Interviewer: The target is a bacterial YgiT-type zinc finger domain-containing protein.

Target sequence: MKCLHCRGEMARGFAPFHVDRSGCHIVLDTVPAWICGQCGEAYFEEREVDAIQDLIRSVEQNAKKLAATG

Starting nanobody, numbered sequentially along the chain: QVQLQESGGGLVQAGGSLRLSCAASGRISSSSTMGWYRQAPGKEREFVATIKGDGSTNYADSVKGRFTISRDNAKNTVYLQMNSLKPEDTAVYYCAADGRIYIDDDDEVPYKLLYWGQGTQVTVSS

The predicted pose of the binder on its target:
Amino acid sequence: MKCLHCRGEMARGFAPFHVDRSGCHIVLDTVPAWICGQCGEAYFEEREVDAIQDLIRSVEQNAKKLAATG
Amino acid sequence: QVQLQESGGGLVQAGGSLRLSCAASGRISSSSTMGWYRQAPGKEREFVATIKGDGSTNYADSVKGRFTISRDNAKNTVYLQMNSLKPEDTAVYYCAADGRIYIDDDDEVPYKLLYWGQGTQVTVSS
């Protein structure tokens, strides 16, 4: 399957995802993605993004609970 | 969230024409690249055509001169005009678009999302 951007060959693989929010550093090393072998672009699909968003919300909610124990 | 809905598929004789449409709804930018891919039974999904936000287009060699991609930004709709159809064009045609990823309303991350439509069947009989 060819890349939407550069028309290089894409393959199913894994890509890292990271985000810094409110003093938290969240890193996921191996998120499923389409990887272009020519330009290196990684494309996540909606399923992966939904899971990432849920994870981030859970981490932030629990971090608020932890901070409130002081 | 973006939803892509294809329409316009069907059965057509060789040498005929079809026009596919793909309407995008939700949080999509006029700068997104949209395109068409197709998958014949037992084959991998292959590139057909793309149109970038600036209007530039790209086509697979097998469809150049026969297929035309176009876009109506006001309707967030991409079209594929297919002329001089051949039996080897028989496939399920999928609309695709790239999008930005947001964690909250305005908290964008520097990663890309690839959306797919459900596909529309095009069958070209000899």

All structures and binding effects here are model predictions, which experiments might contradict.

What happens with D98Y and K112R in the binder's CDR3?

Designer: Predicted binding is greatly reduced. In the parent sequence, both residues lie against target Y43, and K112 forms a salt bridge with target E41. The mutant cannot be placed reliably, so neither swap can be singled out.

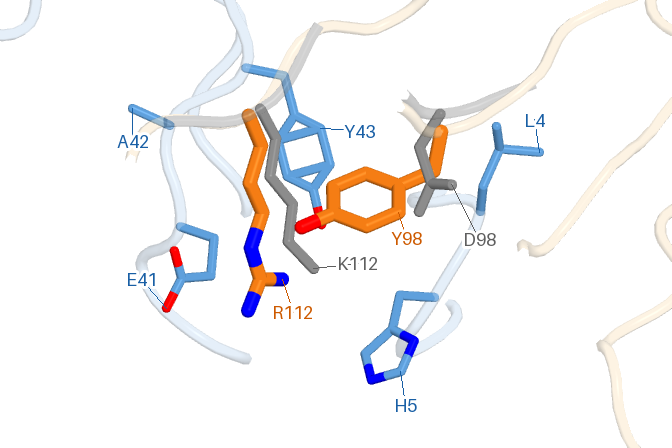
D98Y and K112R near target L4, H5, E41 and Y43, with old side chains gray, new ones orange and target residues blue. In every panel, a dashed line is a polar contact in that particular model; only those that persist from model to model count as bonds in the text.

Interviewer: And K112R with its neighbor Y111V?

Designer: That is a poorer predicted binder. Arginine keeps the salt bridge and adds a hydrogen bond to target H5. Valine still touches target F17 and F44 but loses tyrosine's hydrogen bonds to target H18, a plausible cost. Binder I103 also shifts its contacts.

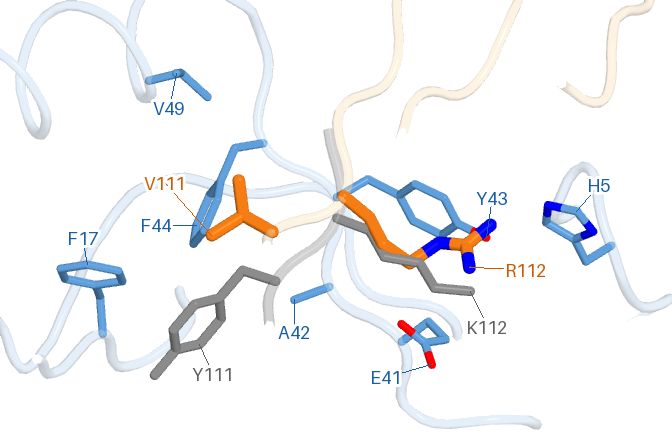
Y111V and K112R beside target H5, F17, E41 and F44.

Interviewer: What about D98Y alone?

Designer: The predicted effect is negative. Tyrosine reaches beyond target Y43 to L4 and H5, hydrogen bonding to their backbone, while binder L114 loses contact with Y43. These contacts don't readily explain the decline.

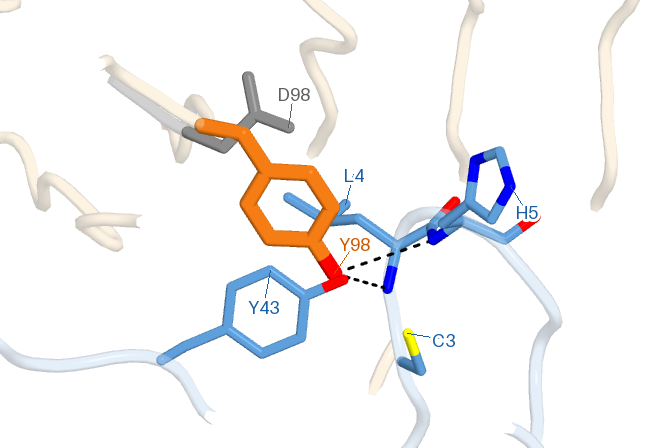
D98Y among target C3, L4, H5 and Y43.

Interviewer: How do Y111L and Y115H fare in CDR3?

Designer: The mutant is much less likely to bind, by the model, and its placement is uncertain. Leucine cannot reproduce tyrosine's hydrogen bonds to target H18, though changing the ring beside target E46 at binder position 115 may also matter.

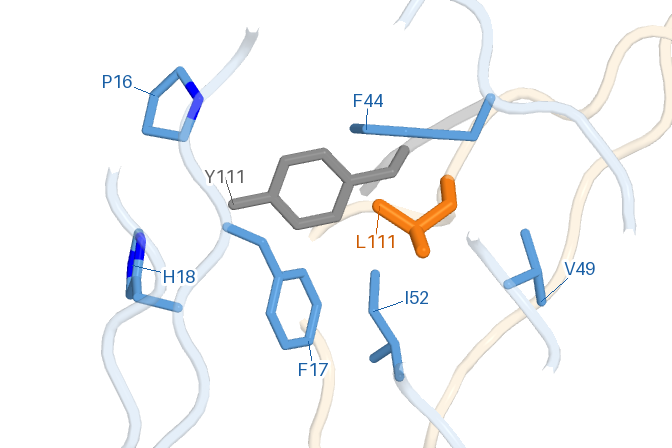
Y111L near target F17, H18 and F44.

Interviewer: What does N58D do in CDR2?

Designer: Predicted binding is essentially unchanged. Asparagine already rests against target R7, and aspartate adds a salt bridge, perhaps offset by the cost of drawing charges out of water. The parent sequence stays.

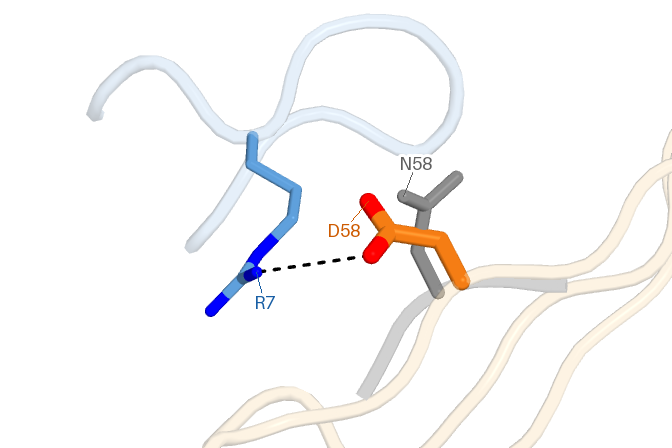
N58D beside target R7.

Interviewer: And L113H with L114N in CDR3?

Designer: This mutant is predicted to bind far more weakly, with no dependable bound arrangement. Originally L113 meets target E45, E46 and V49, while L114 covers target L4 and Y43. Polar replacements probably suit the greasy parts of that surface badly.

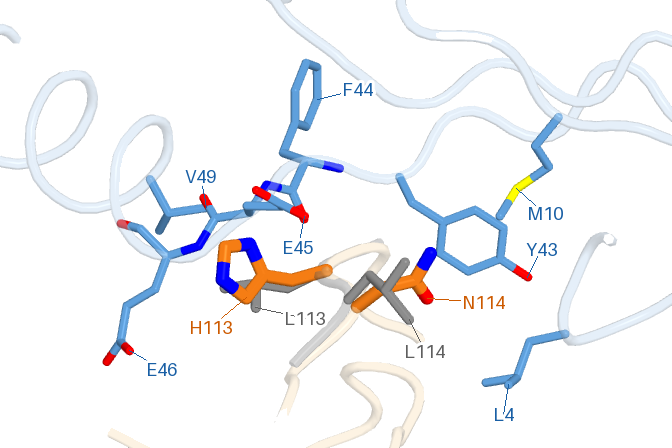
L113H and L114N, laid onto the parent's pose, near target L4, Y43, E45 and V49.

Interviewer: Suppose T50W in CDR2 accompanies L114W?

Designer: Predicted binding is reduced. Both positions keep touching target L4, while W50 adds target R7 and W114 adds target M1 and M10. More contact need not mean a better fit, and two bulky rings may crowd this patch.

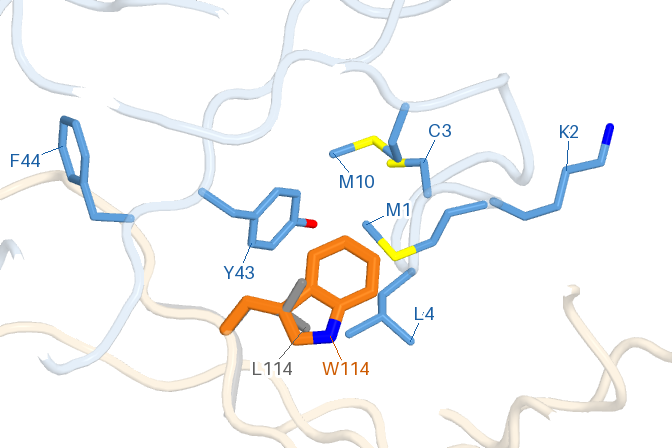
L114W among target M1, L4, M10 and Y43.

Interviewer: What about N58E with Y115N?

Designer: It is a better predicted binder and becomes the parent sequence. Glutamate forms a salt bridge with target R7. Position 115 gives up its contact with target E46, and binder L113 leaves target V49. The charge pairing may help, but N58D makes it without benefit, so the credit remains unassigned.

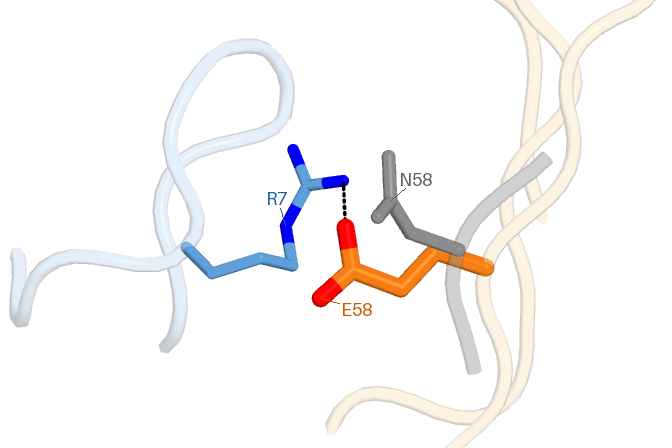
N58E beside target R7.

Interviewer: How does K112F compare with that parent?

Designer: Its predicted effect is strongly negative. Phenylalanine still lies against target E41 and Y43 and keeps the backbone hydrogen bond to target F44, but cannot form the E41 salt bridge. That suggests the positive charge matters, although binder T50 also loses contact with target L4.

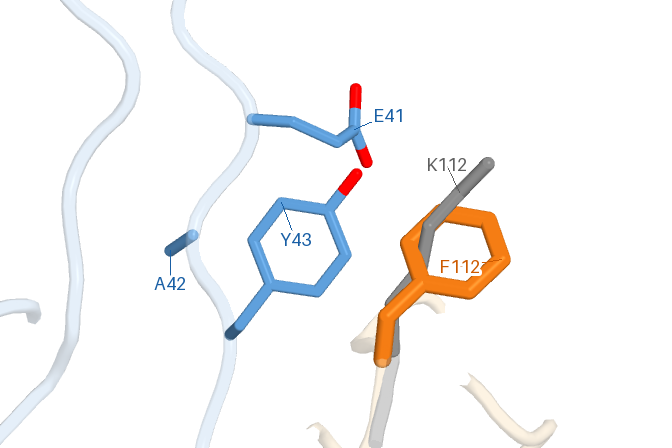
K112F near target E41, A42 and Y43.

Interviewer: And V109P with Y111I, both in CDR3?

Designer: Predicted binding is sharply reduced, and no trustworthy complex emerges. In the parent, V109 touches target F17 and V19. Proline may distort the loop there, while isoleucine lacks the hydroxyl and ring that Y111 presents to target H18, F17 and F44.

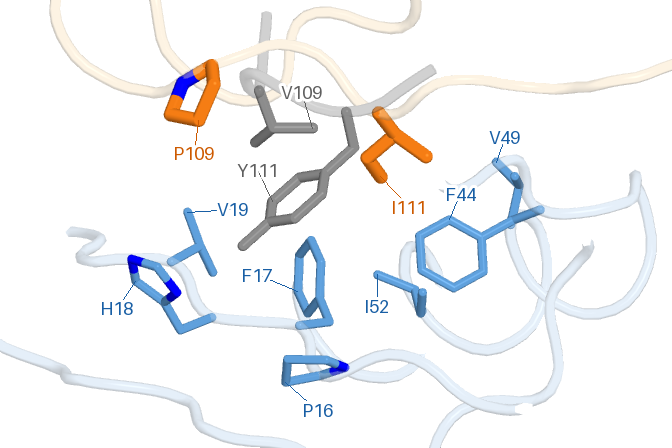
V109P and Y111I near target F17, H18, V19 and F44.

Interviewer: What comes of T50I with the CDR3 swap I103D?

Designer: A far poorer predicted binder, whose position on the target is unresolved. The parent's I103 nestles against target R21 and I56. Aspartate might seem to suit arginine, but it probably sacrifices nonpolar packing. T50I, beside target L4, could contribute too.

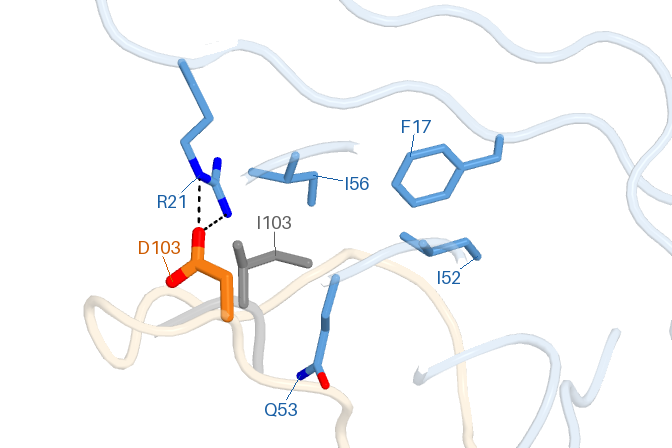
I103D near target F17, R21, I52 and I56.

Interviewer: How about T50E with Y111L?

Designer: By the model, it is far less likely to bind. With no reliable structure, I can only infer that a charge beside hydrophobic target L4 is unwelcome, or that the hydrogen bonds to target H18 are missed again.

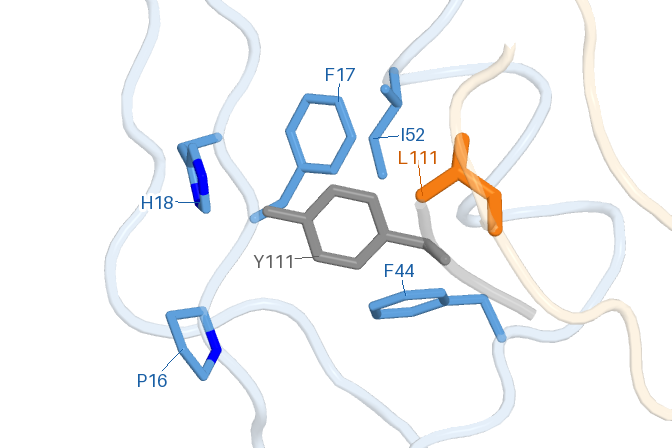
Y111L beside target P16, F17, H18 and F44.

Interviewer: What do D107E and L113Y do in CDR3?

Designer: The mutant is predicted to bind more weakly. Glutamate preserves the salt bridge to target R21, and tyrosine adds target F44 and V49 to its E45 contact. The cost may lie nearby: binder I101, K112 and W116 lose interactions with target F44, E41 and E45 respectively, and binder D104 approaches the like-charged target E60.

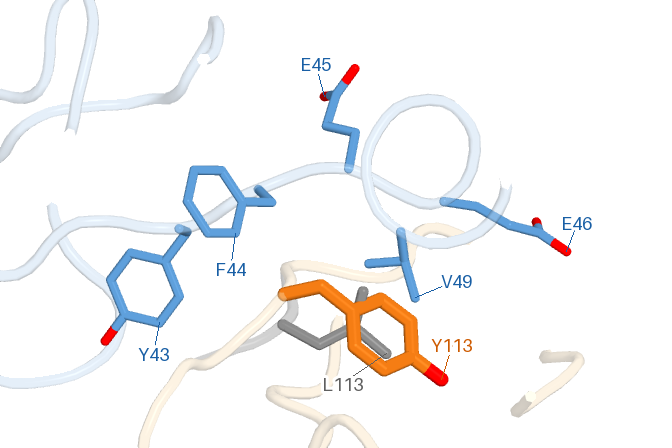
L113Y near target F44, E45, E46 and V49.

Interviewer: And E58D with L113I?

Designer: Predicted binding is improved, and both swaps enter the parent sequence. The shorter aspartate retains the salt bridge to target R7. Isoleucine keeps touching target E45 and regains V49, so its branching may fit that helix better, though neither swap is isolated.

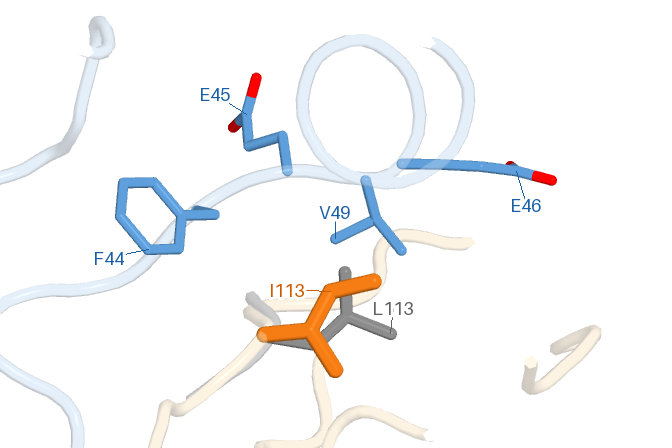
L113I near target F44, E45, E46 and V49.

Interviewer: What does Y111K do by itself?

Designer: The predicted effect is negative. Lysine retains contact with target F44 but loses F17 and the H18 hydrogen bonds, and binder I103 parts from target R21. This single swap suggests the site wants tyrosine's combination of aromatic ring and hydroxyl.

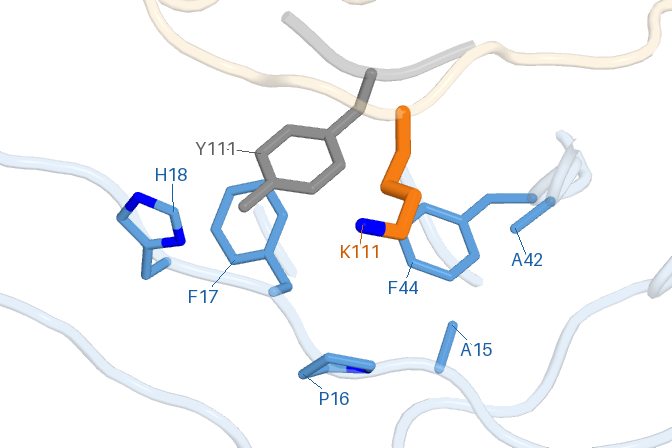
Y111K near target F17, H18 and F44.

Interviewer: And D98Y on the current parent?

Designer: Here it is predicted to bind more tightly, and it is carried forward. Aspartate touches target L4 and Y43; tyrosine adds C3, H5 and a hydrogen bond to L4's backbone. Binder F47 and T50 also gain interactions with L4, which may explain the benefit. Since this swap is unfavorable in the starting sequence, its effect apparently depends on the changes at binder positions 58, 113 or 115.

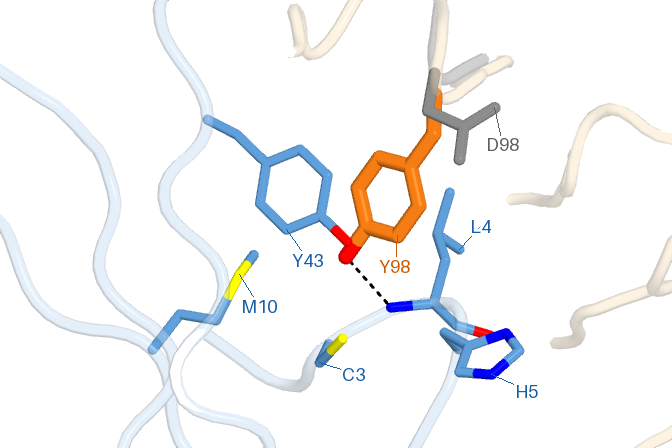
D98Y among target C3, L4, H5, M10 and Y43.

Interviewer: What about A97W with Y98S, at the base of CDR3?

Designer: Predicted binding is greatly reduced. Alanine only grazes target L4, and tryptophan finds no stable partner. Serine keeps target Y43 but loses C3, L4 and H5, probably because it is too short to fill tyrosine's space.

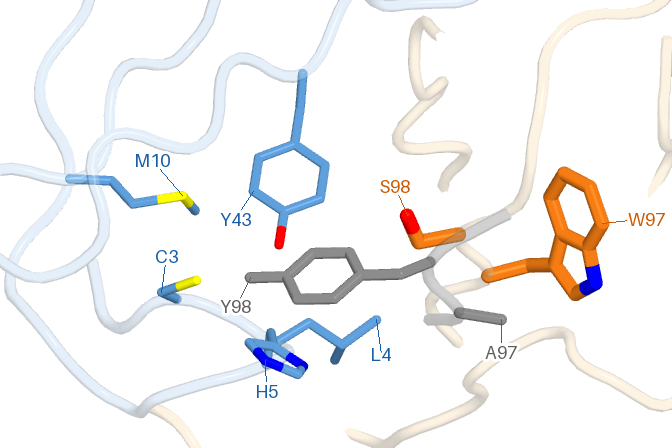
A97W and Y98S near target C3, L4, H5 and Y43.

Interviewer: And Y98D with V109Y?

Designer: That is a much poorer predicted binder. Tyrosine at 109 turns a glancing contact with target V19 into a firmer one and hydrogen bonds to target R21. Aspartate at 98 keeps only target L4, while binder F47, T50 and K52 lose interactions with target L4 or H5. Those losses plausibly dominate, but V109Y may share the blame.

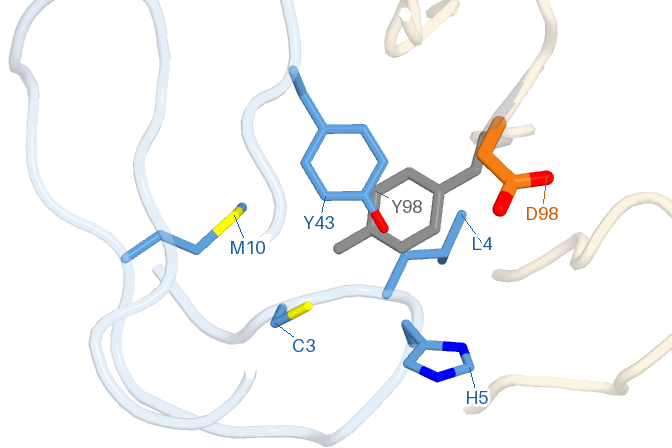
Y98D near target C3, L4, H5 and Y43.

Interviewer: Which design comes out best overall?

Designer: The one carrying N58D, D98Y, L113I and Y115N. It is a far better predicted binder than the start, with a confidently modelled interface.

Its sequence is: QVQLQESGGGLVQAGGSLRLSCAASGRISSSSTMGWYRQAPGKEREFVATIKGDGSTDYADSVKGRFTISRDNAKNTVYLQMNSLKPEDTAVYYCAAYGRIYIDDDDEVPYKILNWGQGTQVTVSS

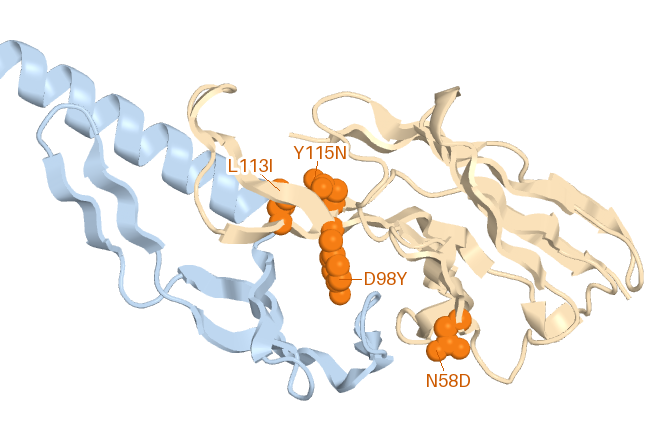
The final complex, with the target pale blue, the binder pale orange and side chains that differ from the start as orange spheres.

Interviewer: What does this target want from a binder?

Designer: The predictions favor a CDR3 with tyrosine at 111 for target F17, H18 and F44, a positive charge at 112 for target E41, and backbone hydrogen bonds from 112 and 114 to target F44. They favor aliphatic side chains at binder 103, 113 and 114, and a small threonine at 50, though that evidence comes from paired swaps.

Tyrosine at binder 98 suits target C3, L4 and H5, but helps only in the later background. An acid at binder 58 complements target R7 without sufficing alone, and binder 115 need not touch the target. The predictions argue against replacing Y111, removing the charge at 112, putting polar residues at those aliphatic positions, or adding bulk merely to gain contacts.